The binder covers a patch of the VRR-NUC domain-containing protein from Bacteroidota where several strands and their loops meet a helix, exposing nonpolar side chains alongside polar backbone. All structures and binding outcomes here come from computer prediction, not from measurement.

Target: MNGFEERVINEIGNMTNIAFWTRNIERKGFRINGFVNHYPDFIIQTKSGKTILLETKGDHLDAEPKIRLGGLWAGKAGNNYRYFMVYERRTVDGAYKLEDFINIIKDI

Starting minibinder, 65 residues: MSKYEELLEALRMLSEDPRLPEAVREFMRNQLERFESSSEGDVSEDFLQLMMFTVRAAAERIRNQ

The predicted pose of the binder on its target:
């Protein structure tokens, strides 16, 4: 787990609305299937009964296929499921800066 | 036993397991109620697999205590 991933999940794990979270493992864990195979970094359950798939990218480029696939997945999944791609500082269409994500997830 | 029935049994067991924190048991109970109100054919394979992953992850935490 890299430093950005660790910071993100530590902050989430300290939120009062989170029931628990699990690190997802490539090839063993949950996979979103489509034009690519996508294993999100974390799977998070809230006390309100929602399940959140979280991918963290820091400031890396080239996340567009996963953003697109995650968005399609969430659109089919319905209200009880959310997908977020999170960058530390970059503004990317379909993804979130860390600050914005934190403000959103604490109210799920 | 179908995957759906396996999921319901696992949710029931974990919702009552005192080795899990109350928030986790509450989550499992809420999922159980949601799936029991649905017919088996209304639950997609993707969401079955996601929930099976979730119950397995919770069970693994008990085993690793």
């Amino acid at each position: 787990m890299n430093g950005f991933e660790e910071r993100v999940i530590n902050e989430i794990g300290n939120m009062t609305n989170i029931a628990f979270w699990t690190r997802n493992i490539e090839r063993k864990g949950f996979r979103i299937n489509g034009f690519v195979n996508h294993y999100p970094d974390f799977i998070i359950q809230t006390k309100s009964g929602k399940t959140i798939l979280l991918e963290t990218k820091g400031d890396h480029l080239d996340a567009e296929p996963k953003i697109r696939l995650g968005g399609l997945w969430a659109g089919k999944a319905g209200n009880n499921y959310r997908y977020f791609m999170v960058y530390e500082r970059r503004t990317v269409d379909g993804a979130y800066k860390l600050e914005d994500f934190i403000n959103i997830i604490k109210d799920i | 036993m179908s995957k759906y029935e396996e999921l319901l049994e696992a949710l029931r067991m974990l919702s009552e397991d005192p080795r899990l924190p109350e928030a986790v048991r509450e989550f499992m109970r809420n999922q159980l109620e949601r799936f029991e109100s649905s017919s088996e054919g209304d639950v997609s394979e993707d969401f079955l697999q996601l929930m099976m992953f979730t119950v397995r992850a919770a069970a693994e935490r008990i085993r690793n205590q």

The binder docks through its second and third helices. Each design is compared with the parent, the best sequence so far, and every swap is in the binder.

Design 1 is p.Phe53Tyr + p.Arg61Met, in the third helix. Phe53 rests on target Thr22, Gly29 and Ile43, while Arg61 hydrogen-bonds to the target's Trp21 backbone. The variant is predicted to bind less strongly than the parent. Tyr53 bonds to the backbone of target Arg23 and Ile25, which apparently does not make up for altered packing and the lost arginine bond.

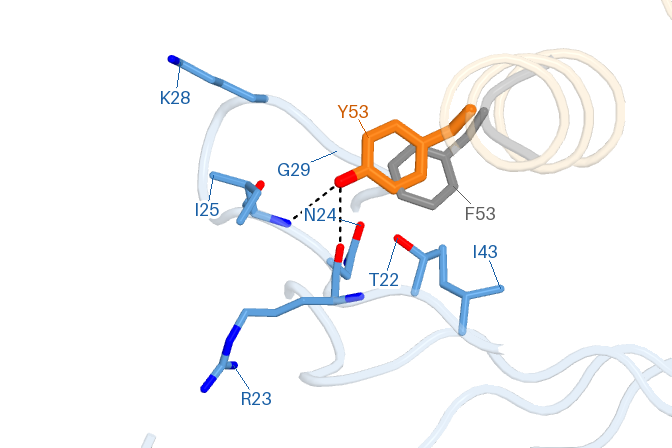
The p.Phe53Tyr swap near target Arg23, Ile25 and Ile43, with the old side chain gray, the new one orange and target residues blue. The close-ups each come from a single predicted structure, whose polar contacts are dashed; the text goes by what most predictions agree on, which may be fewer bonds.

Design 2 is p.Leu50Trp + p.Met51Phe. Leu50 sits among target Phe30, Ile43, Thr51, Trp73 and Tyr81, a largely nonpolar pocket whose edge Met51 grazes. The binder is expected to be far less able to bind. No reliable docking emerges, plausibly because tryptophan overfills the pocket.

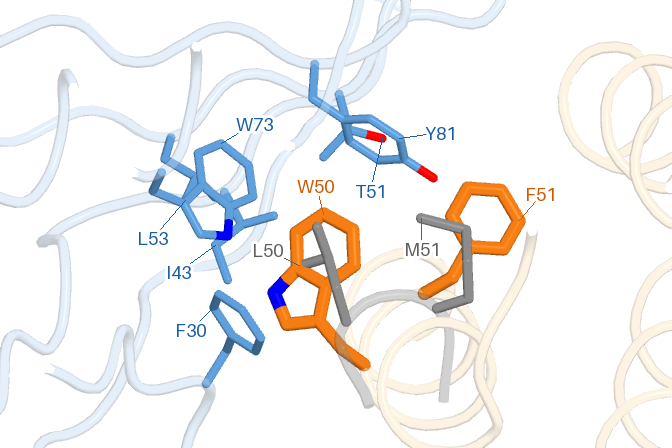
The p.Leu50Trp + p.Met51Phe variant laid onto the parent's pose, by target Phe30, Trp73 and Tyr81.

Design 3 is p.Leu50Tyr + p.Thr54Ile + p.Ala57Pro. Beyond Leu50 in its pocket, Thr54 touches target Phe20 and bonds to target Gln45, and Ala57 meets target Thr22. Modeling suggests a large loss of affinity. The binder's placement becomes uncertain; tyrosine may crowd the pocket, and proline may break the helix.

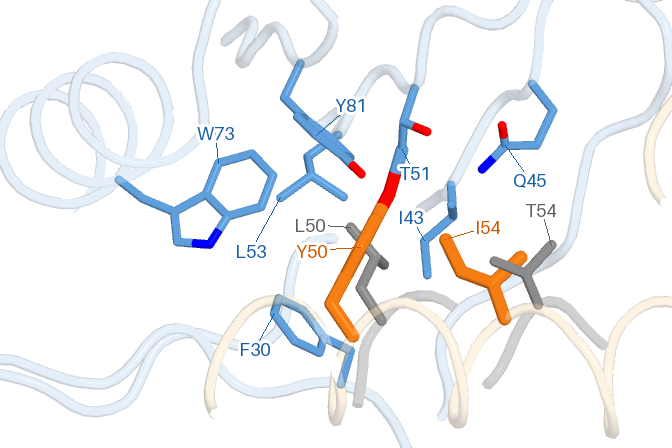
The p.Leu50Tyr + p.Thr54Ile swaps by target Phe30, Gln45 and Trp73.

Design 4, p.Phe53Trp + p.Thr54Asn, changes the residues lying on target Ile43 and Phe20, respectively. In short, the prediction is much worse. With no dependable complex to inspect, excess bulk at 53 and lost nonpolar surface at 54 are only candidate explanations.

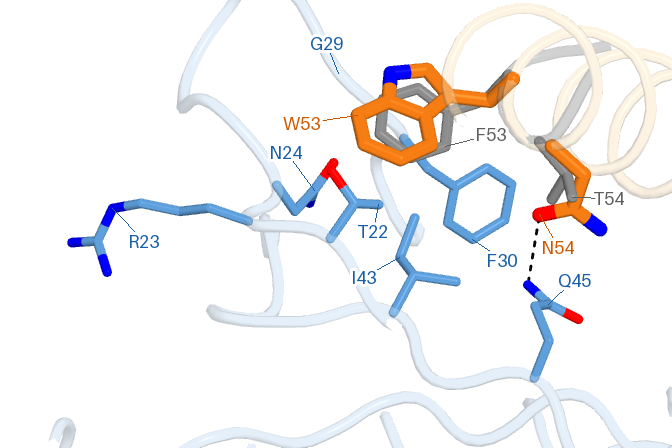
The p.Phe53Trp + p.Thr54Asn swaps near target Thr22, Ile43 and Gln45.

Design 5 is p.Met51Tyr + p.Phe53Gln. Met51 brushes target Thr51 and Tyr81, and Phe53 covers target Gly29 and Ile43. Computed binding seems far weaker than the parent's. The model cannot place this variant with confidence, perhaps because a polar amide is a poor substitute for a flat hydrophobic ring.

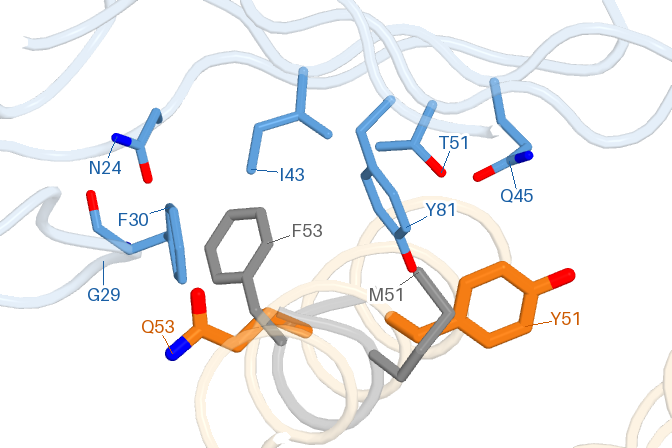
The p.Met51Tyr + p.Phe53Gln swaps beside target Gly29, Ile43 and Tyr81.

Design 6 is p.Ala23Ile + p.Val24Met + p.Phe27Met, in the second helix, where the old residues together cover target Ala19, Phe20, Gln45, Lys47 and Gly49. The binder is expected to be about as able to bind. Ile23 and Met24 keep their partners, while Met27 lies on target Ala19, Gln45 and Lys47. This stretch appears to accept other nonpolar shapes, but the parent stays.

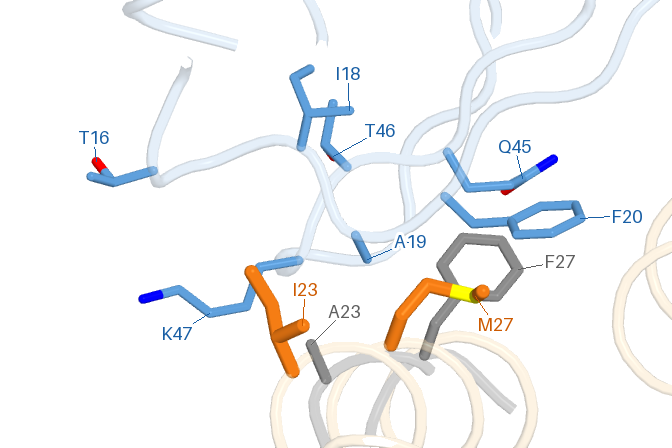
The p.Ala23Ile + p.Phe27Met swaps against target Ala19, Gln45 and Lys47.

Design 7 is p.Arg19Lys + p.Asn30Ile + p.Phe47Ala. Loop residue Arg19 has no lasting contact, Asn30 skims target Lys47, and Phe47 leans on target Trp73, Ala77 and Tyr81. Modeling suggests a gain in affinity, and this becomes the parent. Ile30 meets target Gly49, and Ala47 keeps only target Tyr81. Binder Asp46 now reaches target Trp73, and binder Arg34 bonds to target Asn80. Removing the ring may let its neighbors settle closer, though no swap can be credited alone.

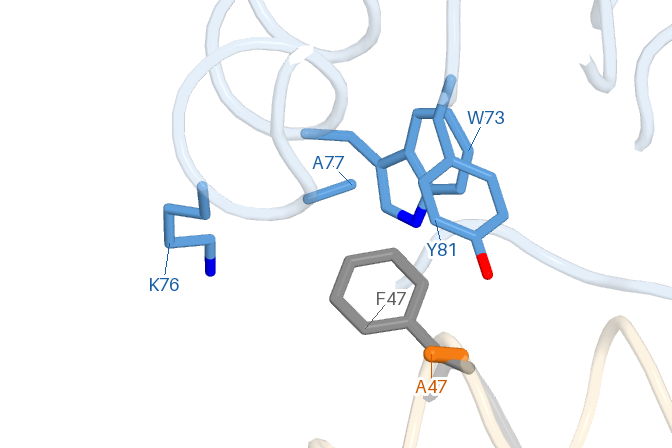
The p.Phe47Ala swap facing target Trp73, Ala77 and Tyr81.

Design 8 is p.Ala23Ile + p.Leu50Ala. Ala23 touches target Ala19 and Lys47, while Leu50 fills the pocket, now reaching target Leu53 too. The computed verdict is much worse. No convincing pose remains. Since Ile23 is tolerated in design 6, an emptied pocket is the likelier cause.

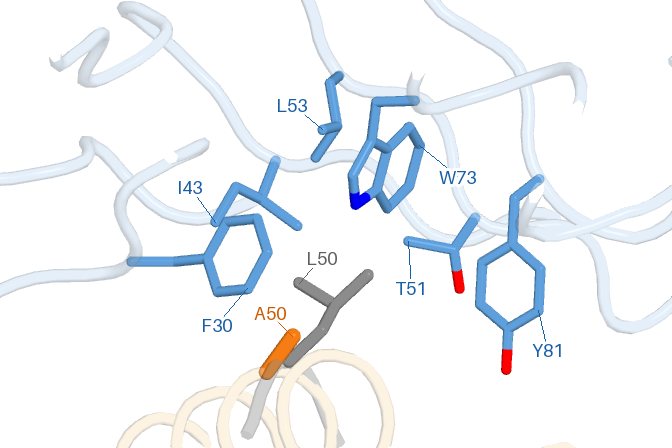
The p.Leu50Ala swap laid onto the parent's pose, among target Phe30, Ile43 and Trp73.

Design 9 is p.Arg34Gly + p.Leu50Val + p.Phe53Ala. Arg34 bonds to target Gly49 and Asn80, while Leu50 and Phe53 share target Phe30 and Ile43. The variant is predicted to bind far less strongly. Gly34 holds no contact, Val50 retains target Phe30, Trp73 and Tyr81, and Ala53 scarcely reaches the surface. Each shortened side chain could contribute.

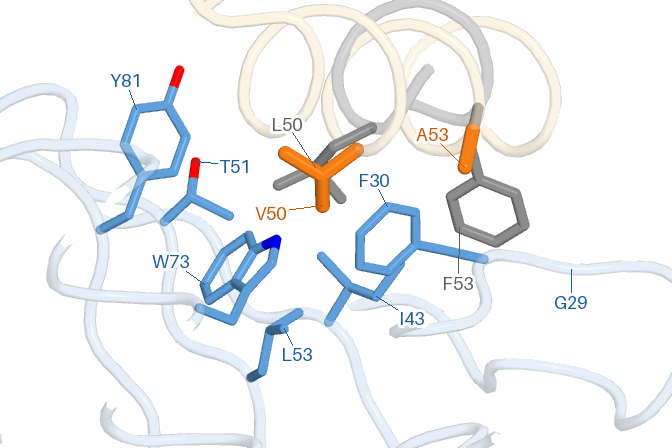
The p.Leu50Val + p.Phe53Ala swaps by target Phe30, Ile43 and Tyr81.

Design 10 is p.Met28Leu + p.Leu50Ile, changing a contact with target Phe20 and the pocket residue. The binder is expected to be better able to bind, and both swaps carry forward. Leu28 leaves the interface, and Ile50 sits against target Phe30, Ile43, Trp73 and Tyr81. Isoleucine's branching may fit better at the same volume, but the contacts alone do not explain the gain.

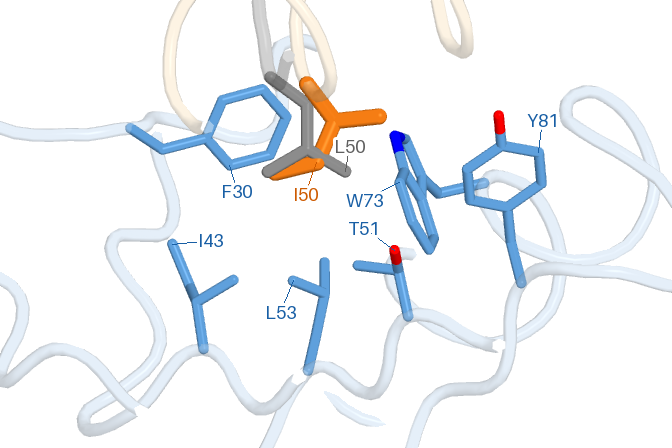
The p.Leu50Ile swap among target Phe30, Ile43, Trp73 and Tyr81.

Design 11 is p.Phe27Ala + p.Arg34Phe + p.Asp46Glu. Phe27 spans target Phe20, Gln45 and Gly49, Arg34 bonds to target Gly49 and Asn80, and Asp46 meets target Trp73 and Ala77. Modeled affinity falls sharply. Glu46 adds target Lys76, but Ala27 and Phe34 make only glancing contact. Losing the ring at 27 and arginine's hydrogen bonds probably loosens the second helix's hold.

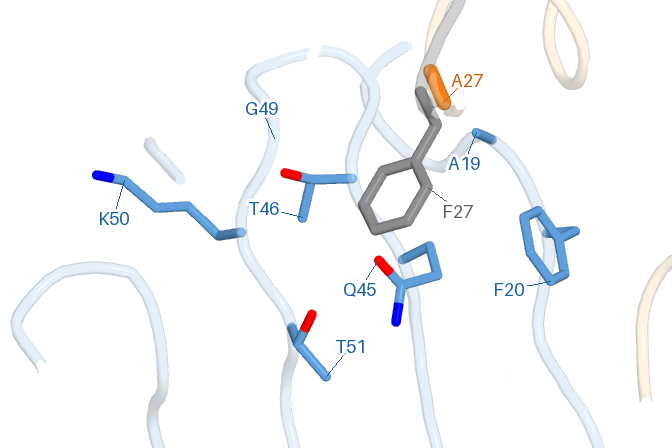
The p.Phe27Ala swap over target Phe20, Gln45 and Gly49.

Design 12 is p.Phe53Leu + p.Arg61Val. Phe53 covers target Thr22, Gly29, Phe30 and Ile43, and Arg61 engages target Phe20 and Trp21. In a word, the prediction is worse. Leu53 keeps only target Gly29 and Phe30, and valine's side chain cannot hydrogen-bond. Either loss may matter.

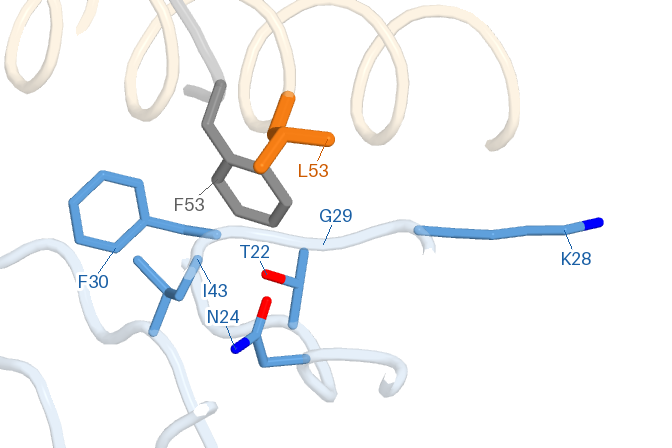
The p.Phe53Leu swap near target Gly29, Phe30 and Ile43.

Design 13 is p.Val24Glu + p.Thr54Val. Both old residues touch target Phe20, and Thr54 also meets target Gln45, no longer through a hydrogen bond. The variant is predicted to bind more strongly and becomes the parent. Both new residues keep target Phe20, and binder Ser44 bonds to the target's Lys76 backbone, while binder Arg61 loses its bond. Trading a hydroxyl for a methyl may suit the aromatic neighbor, though Glu24 could also contribute.

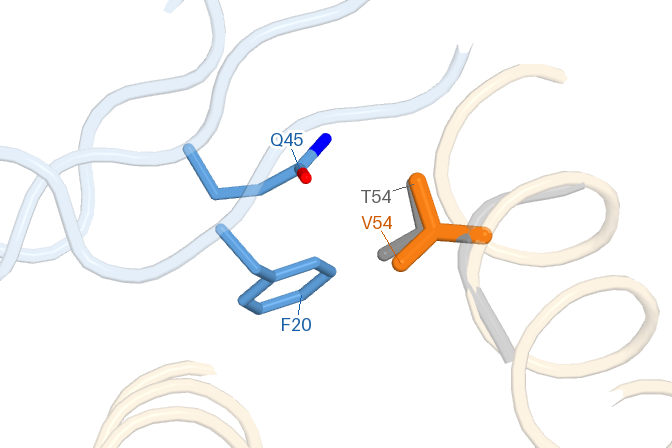
The p.Thr54Val swap beside target Phe20 and Gln45.

Design 14 is p.Ala23Pro + p.Ala59Met. Ala23 rests on target Ala19, and Ala59 has no regular target partner. The expected ability to bind is about the same, so the parent stays. Contacts are unchanged, and proline is probably tolerated because it sits near the helix's start.

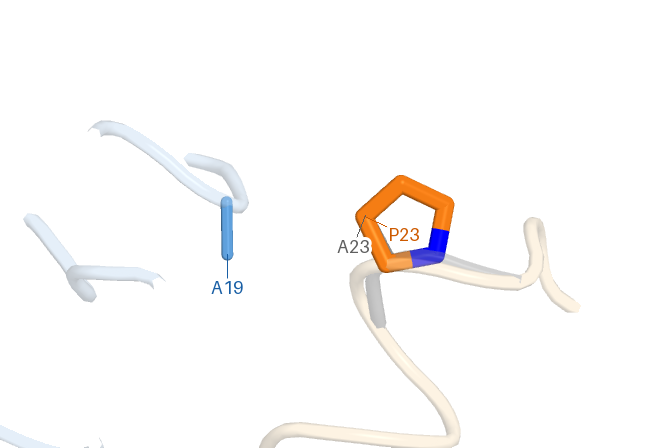
The p.Ala23Pro swap beside target Ala19.

Design 15, p.Ala23Pro + p.Gln49Asp, alters that same contact and a glutamine that grazes target Phe30. Modeling suggests affinity is retained, and neither swap is kept. Pro23 still meets target Ala19, and Asp49 seems too peripheral to matter.

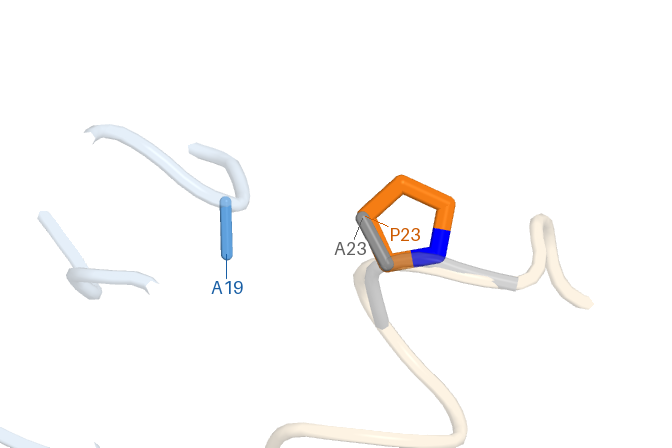
Target Ala19 with the p.Ala23Pro swap.

Design 16, p.Met52Leu + p.Val55Ala, changes third-helix residues without persistent target contacts. In a word, the prediction is neutral, and the parent stands. The replacements also stay off the target, which likely explains the result.

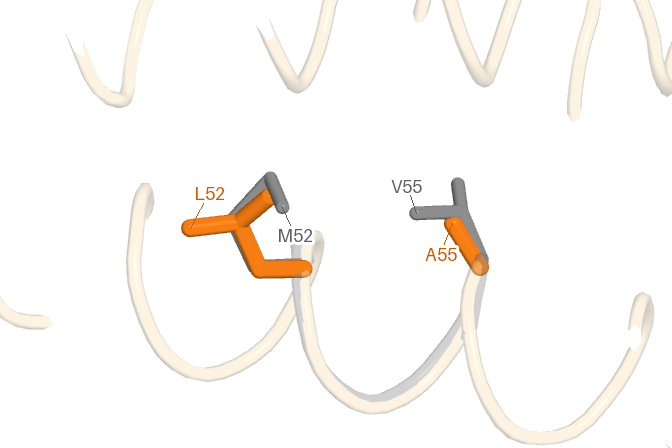
The p.Met52Leu + p.Val55Ala swaps, with no target residue near enough to draw.

Design 17 is p.Gln31Asp + p.Gln49Phe. Gln31 hydrogen-bonds to the target's Gly49 backbone, and Gln49 skims target Phe30. Computed binding seems far weaker than the parent's. Phe49 remains marginal, while Asp31 loses the bond, probably because a short carboxylate cannot donate to a backbone carbonyl.

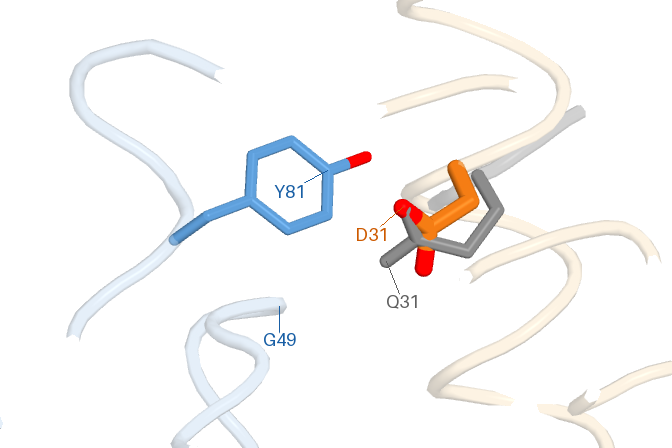
The p.Gln31Asp swap near target Gly49 and Tyr81.

Design 18, p.Ile30Leu + p.Gln31Glu, changes two residues that engage target Gly49. The binder is expected to be less able to bind. Both replacements only brush the target. Glutamate has glutamine's length, so the missing amide donor is a likely cause, alongside looser packing at 30.

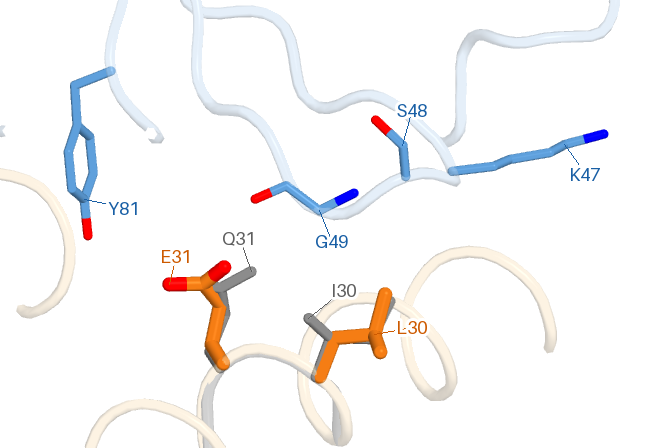
The p.Ile30Leu + p.Gln31Glu swaps along target Lys47, Ser48 and Gly49.

Design 19 is p.Phe27Leu + p.Gln31Ser, replacing the ring over target Phe20, Gln45 and Gly49 and the amide bonded to that glycine. Modeling suggests a large loss of affinity. Leu27 keeps the ring's partners, but Ser31 has none, and binder Ile30 and Val54 lose their packing. Serine is probably too short to make the bond.

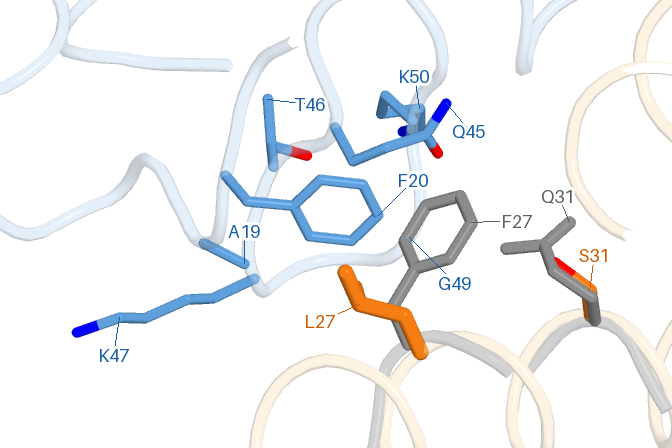
The p.Phe27Leu + p.Gln31Ser swaps by target Phe20, Gln45 and Gly49.

The best overall is design 13, carrying p.Arg19Lys + p.Val24Glu + p.Met28Leu + p.Asn30Ile + p.Phe47Ala + p.Leu50Ile + p.Thr54Val. It is predicted to bind far better than the start, with a confidently modeled interface.

Its sequence: MSKYEELLEALRMLSEDPKLPEAEREFLRIQLERFESSSEGDVSEDALQIMMFVVRAAAERIRNQ

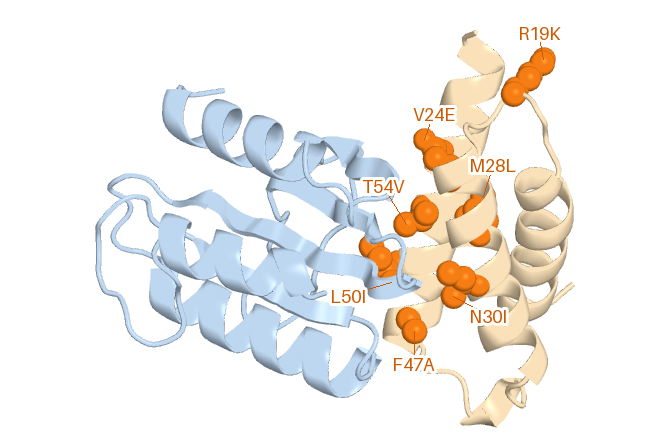
The whole final complex, target pale blue and binder pale orange, with side chains that differ from the start as orange spheres.

The predictions favor a hydrophobic center flanked by hydrogen bonds to the target's backbone, although every design combines swaps, so individual roles are inferred. Binder position 50 wants isoleucine or leucine between target Phe30, Ile43, Trp73 and Tyr81, with phenylalanine at 53 beside it and valine at 54 on target Phe20. Around target Gly49, the favored binder residues are Gln31 and Arg34 as donors, isoleucine at 30 and a large nonpolar side chain at 27. Alanine suffices at 47, and positions 23, 52, 55 and 59 tolerate the changes tried. The predictions argue against aromatic or smaller residues at 50, replacing Phe53 or Arg34, acidic or short residues at 31, and proline within the third helix.